# Shaping a minibinder for a pyridoxamine 5'-phosphate oxidase domain protein

The target is a pyridoxamine 5'-phosphate oxidase N-terminal domain-containing protein. Its binding site combines strands, helix residues and loops rich in acidic side chains. The binder is a helical protein of 85 residues.

Target sequence: MATWREFEDEAPELAAEVKRRFQLHESHVLATLRRDGAPRVSGSEVAFHDPDLVFGSMPDARKADDLRRDGRCAIHAHPADGDAKVAGVARELTDPAARAAAGAEPAGEDYAFRLDLTDAVLTTVDQERQLLIVQLWQPGRGVRITERH

Starting binder: SLKDYAIKKLERLLERFKGNKKIVDTLKEGIEKSRKVPDVALPAIASEMIARIKALMAAGEGDPNQLKQAYNALKSLRSKLLFPD

The two are predicted to dock like this:
Amino acid sequence: MATWREFEDEAPELAAEVKRRFQLHESHVLATLRRDGAPRVSGSEVAFHDPDLVFGSMPDARKADDLRRDGRCAIHAHPADGDAKVAGVARELTDPAARAAAGAEPAGEDYAFRLDLTDAVLTTVDQERQLLIVQLWQPGRGVRITERH
Amino acid sequence: SLKDYAIKKLERLLERFKGNKKIVDTLKEGIEKSRKVPDVALPAIASEMIARIKALMAAGEGDPNQLKQAYNALKSLRSKLLFPD
Repeated sequence: MATWREFEDEAPELAAEVKRRFQLHESHVLATLRRDGAPRVSGSEVAFHDPDLVFGSMPDARKADDLRRDGRCAIHAHPADGDAKVAGVARELTDPAARAAAGAEPAGEDYAFRLDLTDAVLTTVDQERQLLIVQLWQPGRGVRITERH
Repeated sequence: SLKDYAIKKLERLLERFKGNKKIVDTLKEGIEKSRKVPDVALPAIASEMIARIKALMAAGEGDPNQLKQAYNALKSLRSKLLFPD
């Protein structure tokens, strides 16, 4: 797994484009796991506080209960801007200094999470060649490019 | 309730920024409006406050560091109000 900074270091062009797409809109889709393993989708914003991709939740939110039980999650950038997404394990920030560094209240009641990334995916259309370009990054494995059609 | 959460967070921001009149005036108006609307309208109140702080930043009025901190805090609050579950 990797921090956002490590993703940027390993794949600077892909990370920049994924970040750009996350920054075009404020609302994104977060996928978490219910207690029985069923998927949950929720709205979420993200913030980039070097070295981390960070997101938060109200104390009563079901997505926060999910993540505190099992941190596996994925975040899809706002769908209107194509298909950019990240996945990994949410790590709760509980230390006041760590929370403040991530832009959260040091001792507030909200949950704050950083994402330990397992992968990032960007899908784009090559209009001239009439095909999809899928870029997959995984920590320590670089970027793998797949063309479809 | 979502309204109690919103007002508590806004009152905490009032105390945090109590030395900045423009920020305080924005937050006080937002608190007053938040008491008068149903929960579903709370994100819109947050958006109004965000827009006022952004306008102050663009006009160069006040401490730019405090304005940016208030802007970021209000955006974070709006996110929680939009996606409470």

The binder presents helix 1 to the target's M58, E105, E109 and D110. Helix 4 reaches the target's E26, E45 and G56 to M58, and the tail loop lies by its S27, G43, S44, R62 and K63.

All structures here are computed, and every verdict on binding is a prediction from them, not a measurement. Swaps are always in the binder, and each mutant is built on and compared with the best design so far.

## K to E at position 9, D to I at position 85

What happens when helix 1 and the tail change together? The mutant is expected to be a much weaker binder, and no reliable complex emerges. K9 pairs with the target's E105, E109 and D110, so glutamate probably turns attraction into repulsion. The tail swap may also contribute, since D85 makes backbone hydrogen bonds to the target's R62 and K63.

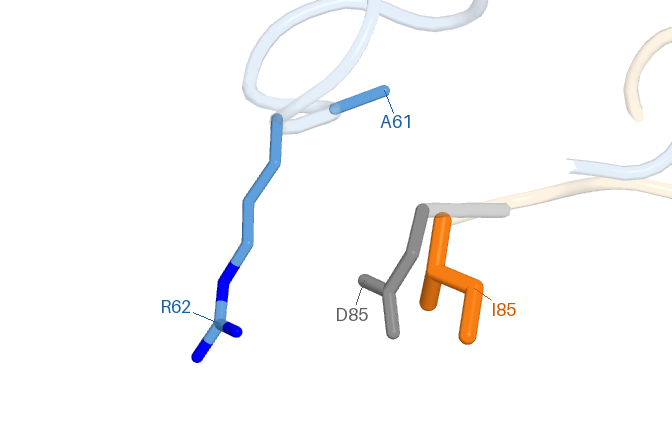
D to I at position 85 near the target's A61 and R62, with the old side chain gray, the new one orange and target residues blue. These views use one predicted model apiece and draw its polar contacts as dashes; only those that persist from model to model count as bonds in the text.

## K to F at position 80, F to H at position 83

How do these rings fare? A stronger binder is expected, and both swaps carry forward. F80, on helix 4, gives up the lysine's salt bridge to the target's D110 but still packs against G56, S57, M58 and D110. H83 keeps the tail's contacts with the target's G43, S44 and K63 and now hydrogen-bonds to S27.

Elsewhere, the binder's K9 and R12 lose the target's E109, and its D85 loses R62. Better packing or the new hydrogen bond may outweigh these losses, but neither swap is tested alone.

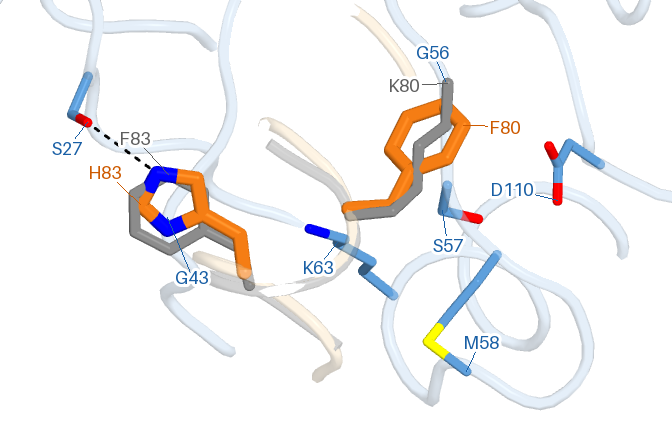
K to F at position 80 and F to H at position 83, with the target's S27, G56, M58 and D110.

## S to A at position 76, D to Q at position 85

Do these swaps register? Predicted binding is about the same, and neither is kept. Position 76 makes no lasting contact either way. Q85 forms backbone hydrogen bonds with the target's R62 and K63, which D85 only grazes, for no clear gain.

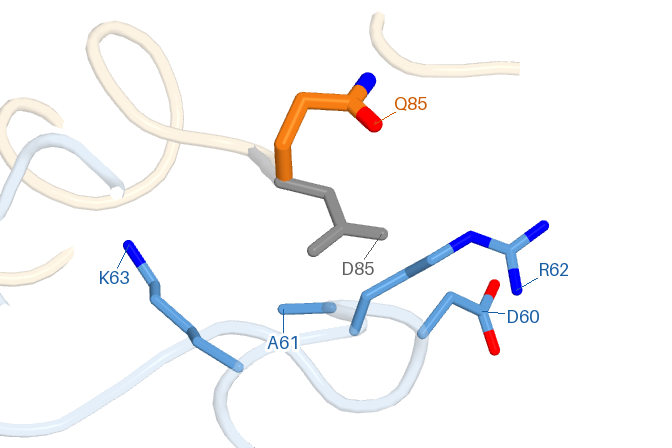
D to Q at position 85 beside the target's R62 and K63.

## Y to A at position 5, L to I at position 13

What do these helix 1 swaps bring? We expect a far weaker binder, with no dependable placement. Y5 packs against the target's M58, P59 and D110 and hydrogen-bonds to D110. Alanine lacks both ring and hydroxyl, making it the likelier cause, as L13 only brushes the target's E105.

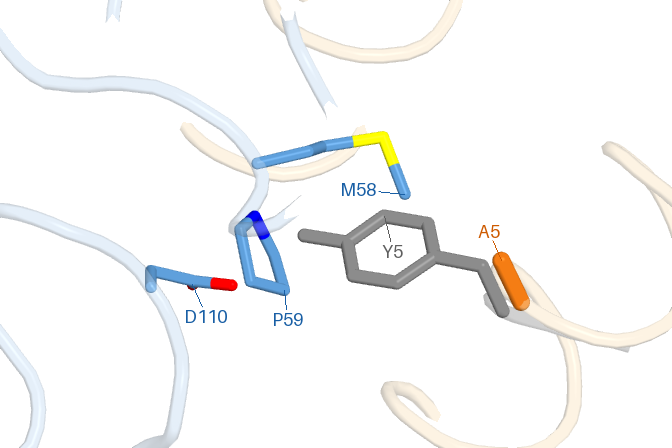
Y to A at position 5 beside the target's M58, P59 and D110.

## K to E at position 9, H to S at position 83

And this pairing? It is expected to be a much weaker binder, and its position is uncertain. Glutamate again replaces a lysine paired with the target's E105 and D110. Serine may also be too small to cover the target's G43 and S44.

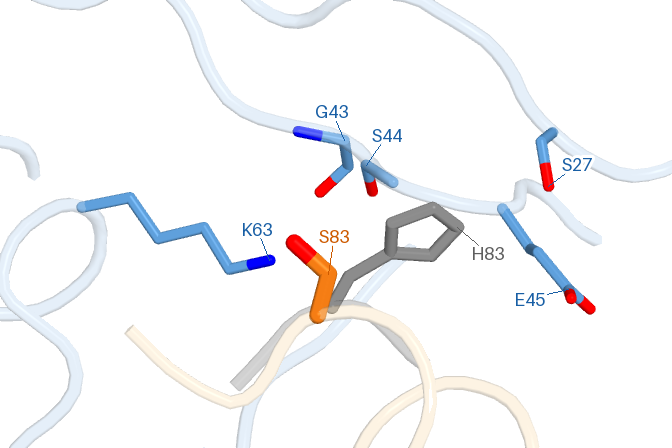
H to S at position 83, overlaid on the earlier pose, near the target's S27, G43 and S44.

## L to Q at position 2, F to L at position 80

What follows from changing two hydrophobic residues? A far weaker binder is predicted. Q2 still meets the target's M58, and L80 keeps the phenylalanine's neighbors. The binder's S79 gains a hydrogen bond to the target's E45, while its K9 loses the salt bridge to D110. Polar glutamine and smaller leucine may pack less well, though the contacts explain little of so large a drop.

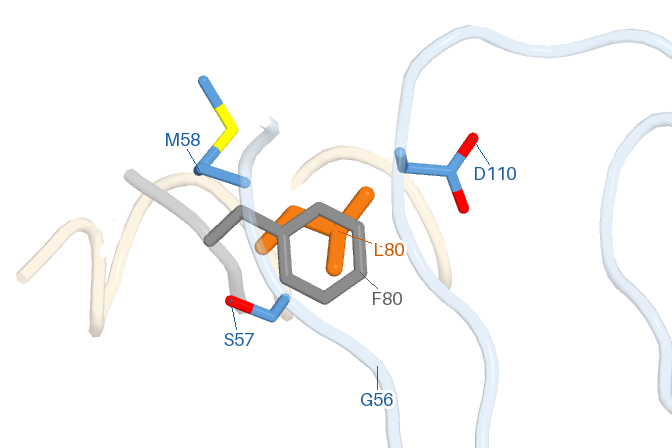
F to L at position 80 against the target's G56, S57, M58 and D110.

## Y to F at position 5, P to E at position 84

Where do these swaps lead? The mutant is expected to be a much weaker binder and has no convincing fit. Phenylalanine keeps the ring but lacks a hydroxyl for the target's D110. Losing P84, which lightly touches the target's M58 and A61, could also loosen the tail.

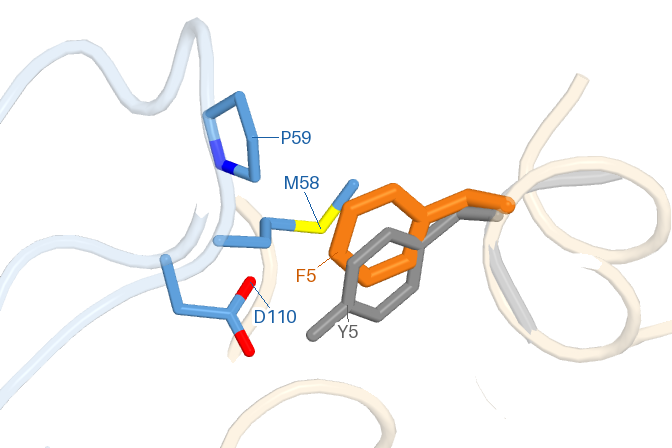
Y to F at position 5, overlaid on the earlier pose, near the target's M58, P59 and D110.

## Y to I at position 5, R to E at position 12

How does helix 1 respond here? The prediction is a far weaker binder, without a trustworthy complex. Isoleucine cannot supply Y5's hydrogen bond. R12 donates one to the backbone of the target's A107, whereas glutamate brings negative charge toward an acidic loop. Either swap could be responsible.

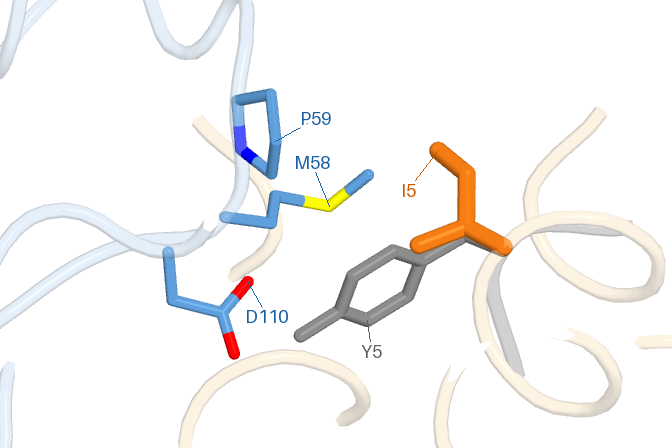
Y to I at position 5, overlaid on the earlier pose, beside the target's M58, P59 and D110.

## R to Y at position 16, H to N at position 83

What would you guess for these? Expected binding is essentially unchanged, so neither carries forward. N83 reproduces the histidine's contacts, including the hydrogen bond to the target's S27, suggesting that a ring is optional here. Y16 merely skims the target's P106, and the binder's R12 regains its salt bridge to E109.

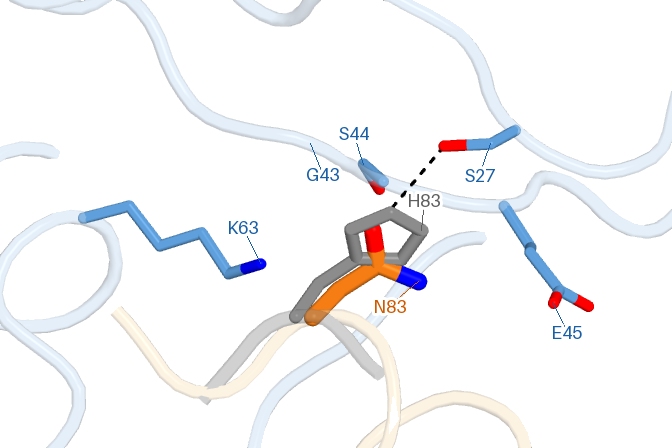
H to N at position 83 with the target's S27, G43, S44 and K63.

## L to M at position 2, K to I at position 9

What about these hydrophobic replacements? A much weaker binder is expected, with no settled placement. Methionine is a mild substitute for L2 against the target's M58. Isoleucine cannot form K9's salt bridges to the target's E105 and D110, which seems the greater loss.

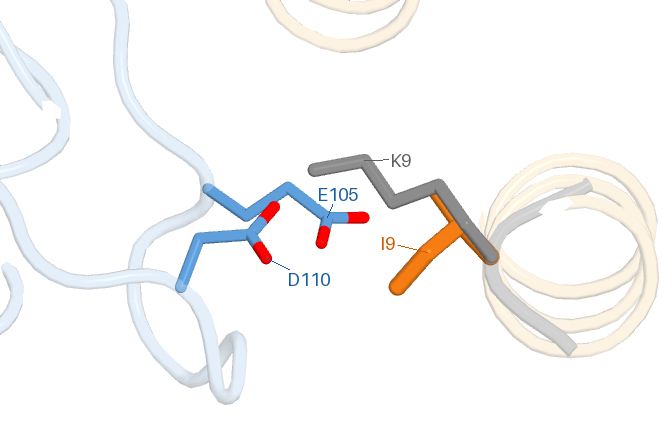
K to I at position 9, overlaid on the earlier pose, near the target's E105 and D110.

## Y to T at position 5, R to F at position 16, F to V at position 80

How does this trio do? We expect a far weaker binder, and the modelled complex is unreliable. Y5 and F80 both cover the target's M58 and D110, so shrinking them probably strips away central packing. R16 has only glancing contacts to lose.

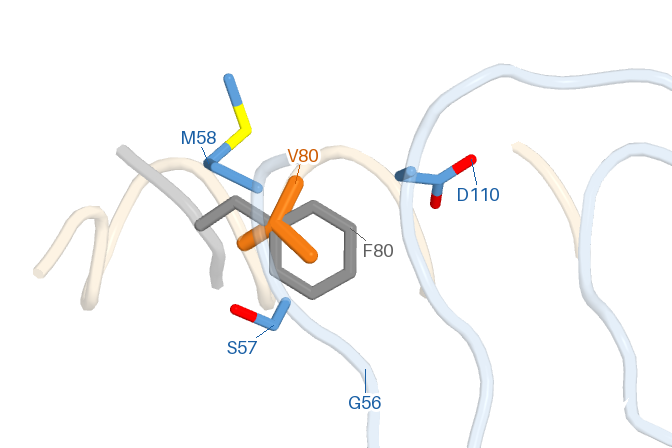
F to V at position 80 by the target's G56, S57, M58 and D110.

## S to H at position 76, D to Y at position 85

What comes of larger side chains here? This mutant is expected to be a much weaker binder, and it docks unconvincingly. S76 makes no lasting contact and D85 only grazes the target's A61 to K63. Crowding is possible, but the contacts do not explain the result.

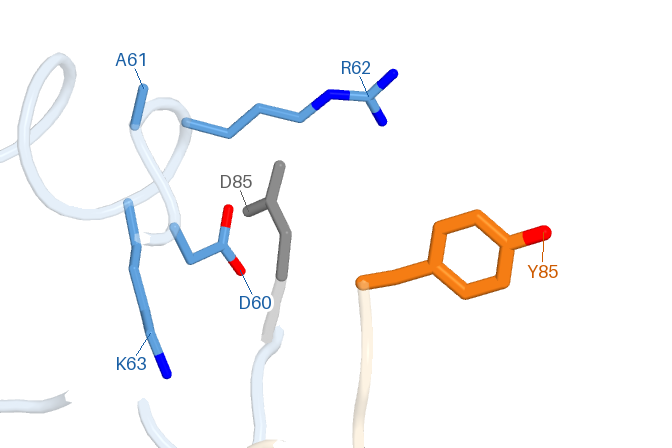
D to Y at position 85 near the target's A61, R62 and K63.

## N to Y at position 72, L to I at position 82

What do these helix 4 swaps do? The mutant is expected to be a stronger binder and becomes the best design so far. Y72 packs against the target's H49 and G103, which asparagine hardly reaches. I82 only brushes the target's S27 and E45. The ring's added surface is the likelier benefit, though the swaps arrive together.

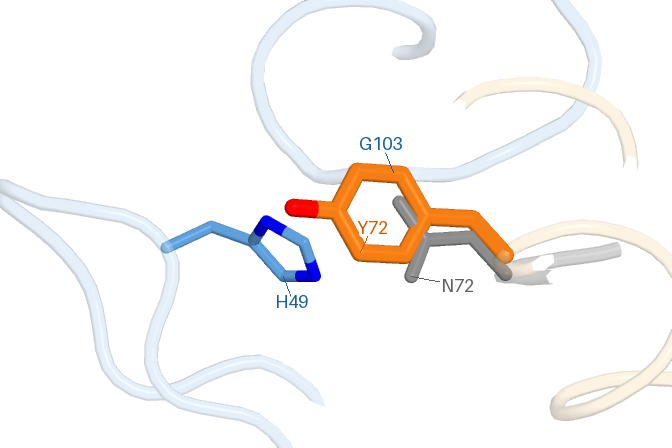
N to Y at position 72 with the target's H49 and G103.

## R to L at position 16, Y to F at position 72, S to T at position 76

And these three? They give what is expected to be a far weaker binder. F72 no longer holds against the target's H49 and G103, hinting that the tyrosine hydroxyl matters. L16 and T76 also lose their predecessors' light contacts, so the cause may be shared.

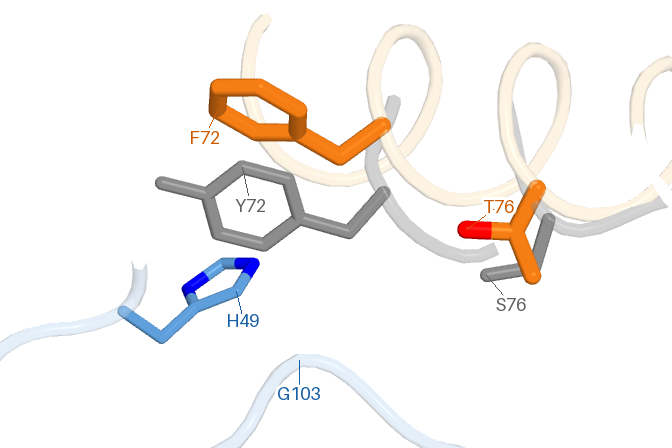
Y to F at position 72 and S to T at position 76 near the target's H49 and G103.

## R to N at position 12, L to V at position 13

How do shorter side chains fare here? A weaker binder is predicted. N12 rests against the target's E105 but loses arginine's hydrogen bond to A107, while V13 still just grazes E105. The binder's K9, R16 and S76 gain contacts with the target's G103, P106 and A102, respectively, apparently too little to offset arginine's reach and charge.

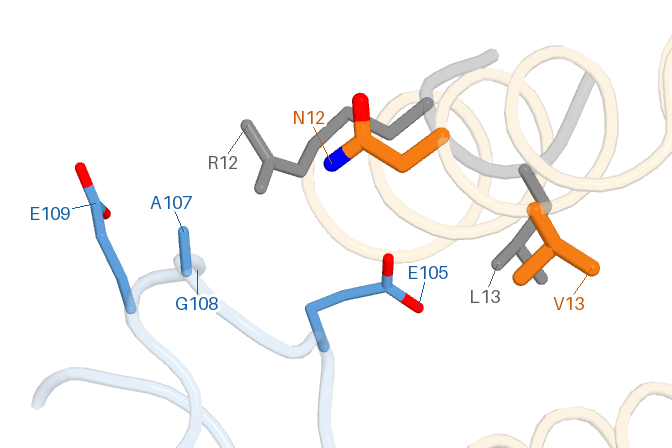
R to N at position 12 and L to V at position 13 by the target's E105 and A107.

## R to Q at position 12, F to Y at position 80

What about these polar substitutes? We expect a much weaker binder, with no credible docking. Glutamine removes positive charge beside the target's acidic loop. Tyrosine adds a hydroxyl where F80 packs against the target's G56 to M58, perhaps without room for it.

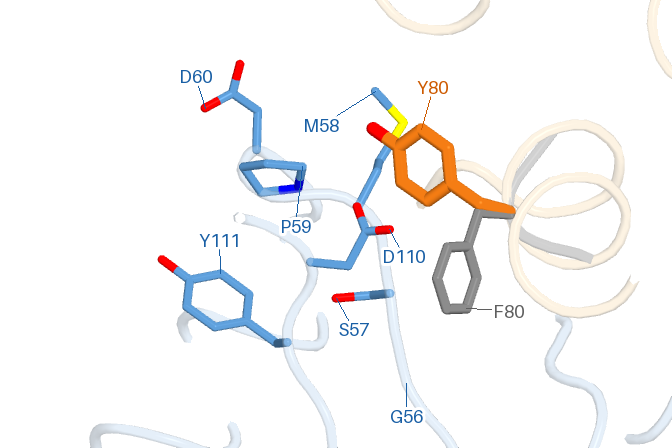
F to Y at position 80, overlaid on the earlier pose, near the target's G56, S57, M58 and D110.

## R to N at position 78, P to Y at position 84

What happens with this helix and tail pair? A far weaker binder is expected. R78's salt bridges to the target's E26 and E45 vanish, and the binder's Y72 leaves H49. Y84 now packs against the target's M58 and D60, and the binder's D85 engages A61 and R62. These tail contacts seemingly cannot replace the lost charge pairing, or the proline.

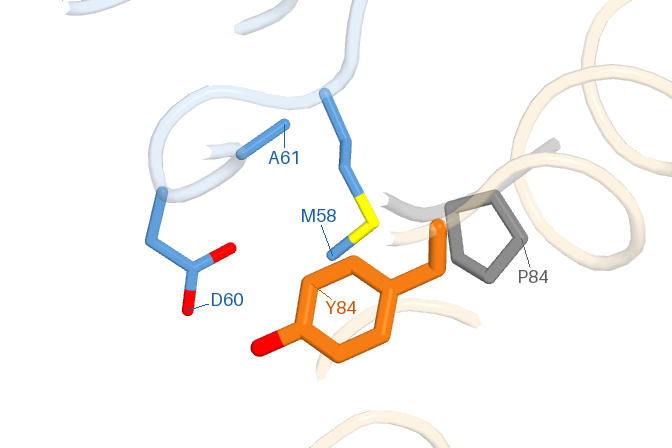
P to Y at position 84 beside the target's M58, D60 and A61.

## K to I at position 9, D to S at position 85

Where does this combination land? It is expected to be a much weaker binder, lacking a reliable fit. Isoleucine again removes K9's pairing with the target's E105 and D110. D85 bonds to the target's R62 and K63 through its backbone, which serine could also do, so suspicion falls on position 9.

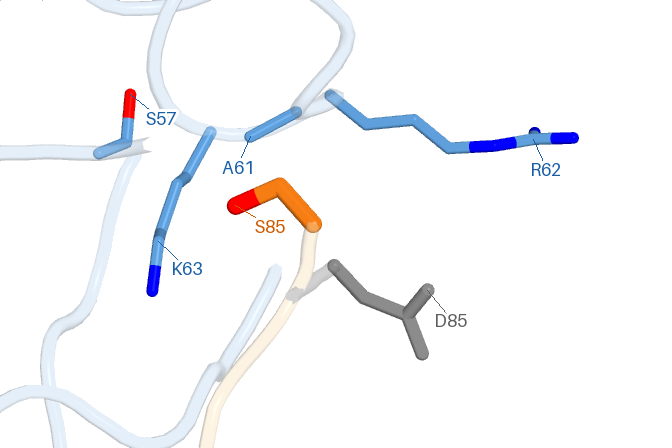
D to S at position 85, overlaid on the earlier pose, near the target's R62 and K63.

## K to R at position 8, L to V at position 13, K to E at position 68

What do these swaps add up to? The result is expected to be a stronger binder, and all three are kept. R8 preserves the lysine's salt bridge to the target's E109, V13 still grazes E105, and position 68 makes no lasting contact. The binder's R12 and R16 gain packing on the target's G108 and P106. Helix 1 may sit more snugly, but no single swap can be credited, and V13 also appears in a mutant predicted to be weaker.

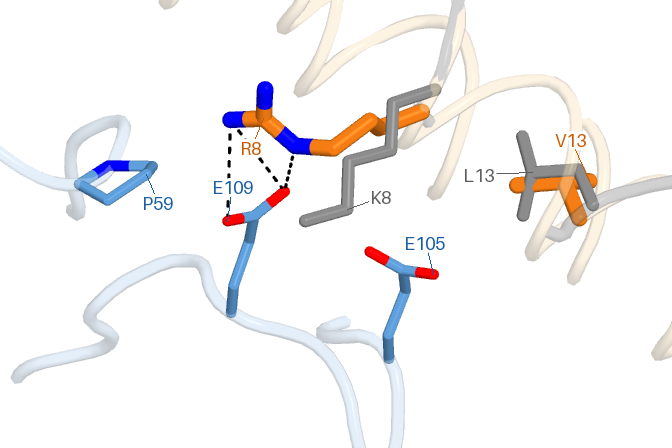
K to R at position 8 and L to V at position 13 with the target's E105 and E109.

## What the target asks of a binder

This last mutant is the best overall. It is expected to be a far stronger binder than the start, and its interface is modelled with confidence.

Final binder: SLKDYAIRKLERVLERFKGNKKIVDTLKEGIEKSRKVPDVALPAIASEMIARIKALMAAGEGDPNQLEQAYYALKSLRSFLIHPD

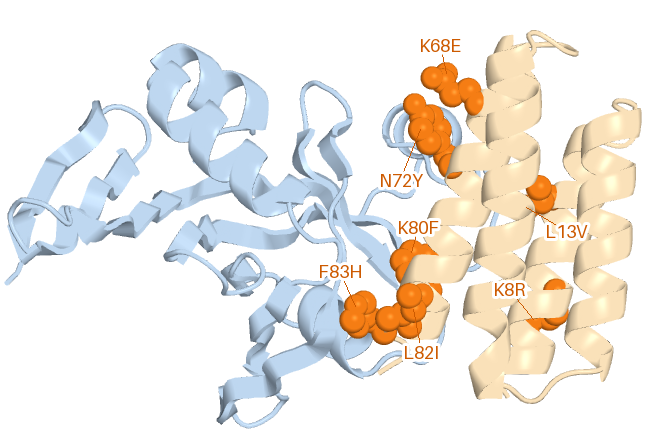
The final complex, with the target pale blue, the binder pale orange and side chains that differ from the start as orange spheres.

The predictions favor positive side chains at binder positions 8, 9 and 12, facing the target's E105, E109 and D110, and at 75 and 78, facing E26 and, for 78, E45. They favor the binder's L2, Y5 and F80 around the target's M58, with Y5 hydrogen-bonding to D110. Position 72 suits a tyrosine against the target's H49 and G103, and position 83 a histidine or asparagine that can hydrogen-bond to S27.

Because the swaps come in groups, individual effects remain inferences. Still, the predictions argue against removing or reversing the positive charge at 9, 12 or 78, shrinking the rings at 5 or 80, and replacing P84. Even exchanging tyrosine and phenylalanine at 5, 72 or 80 appears only in mutants expected to be much weaker binders.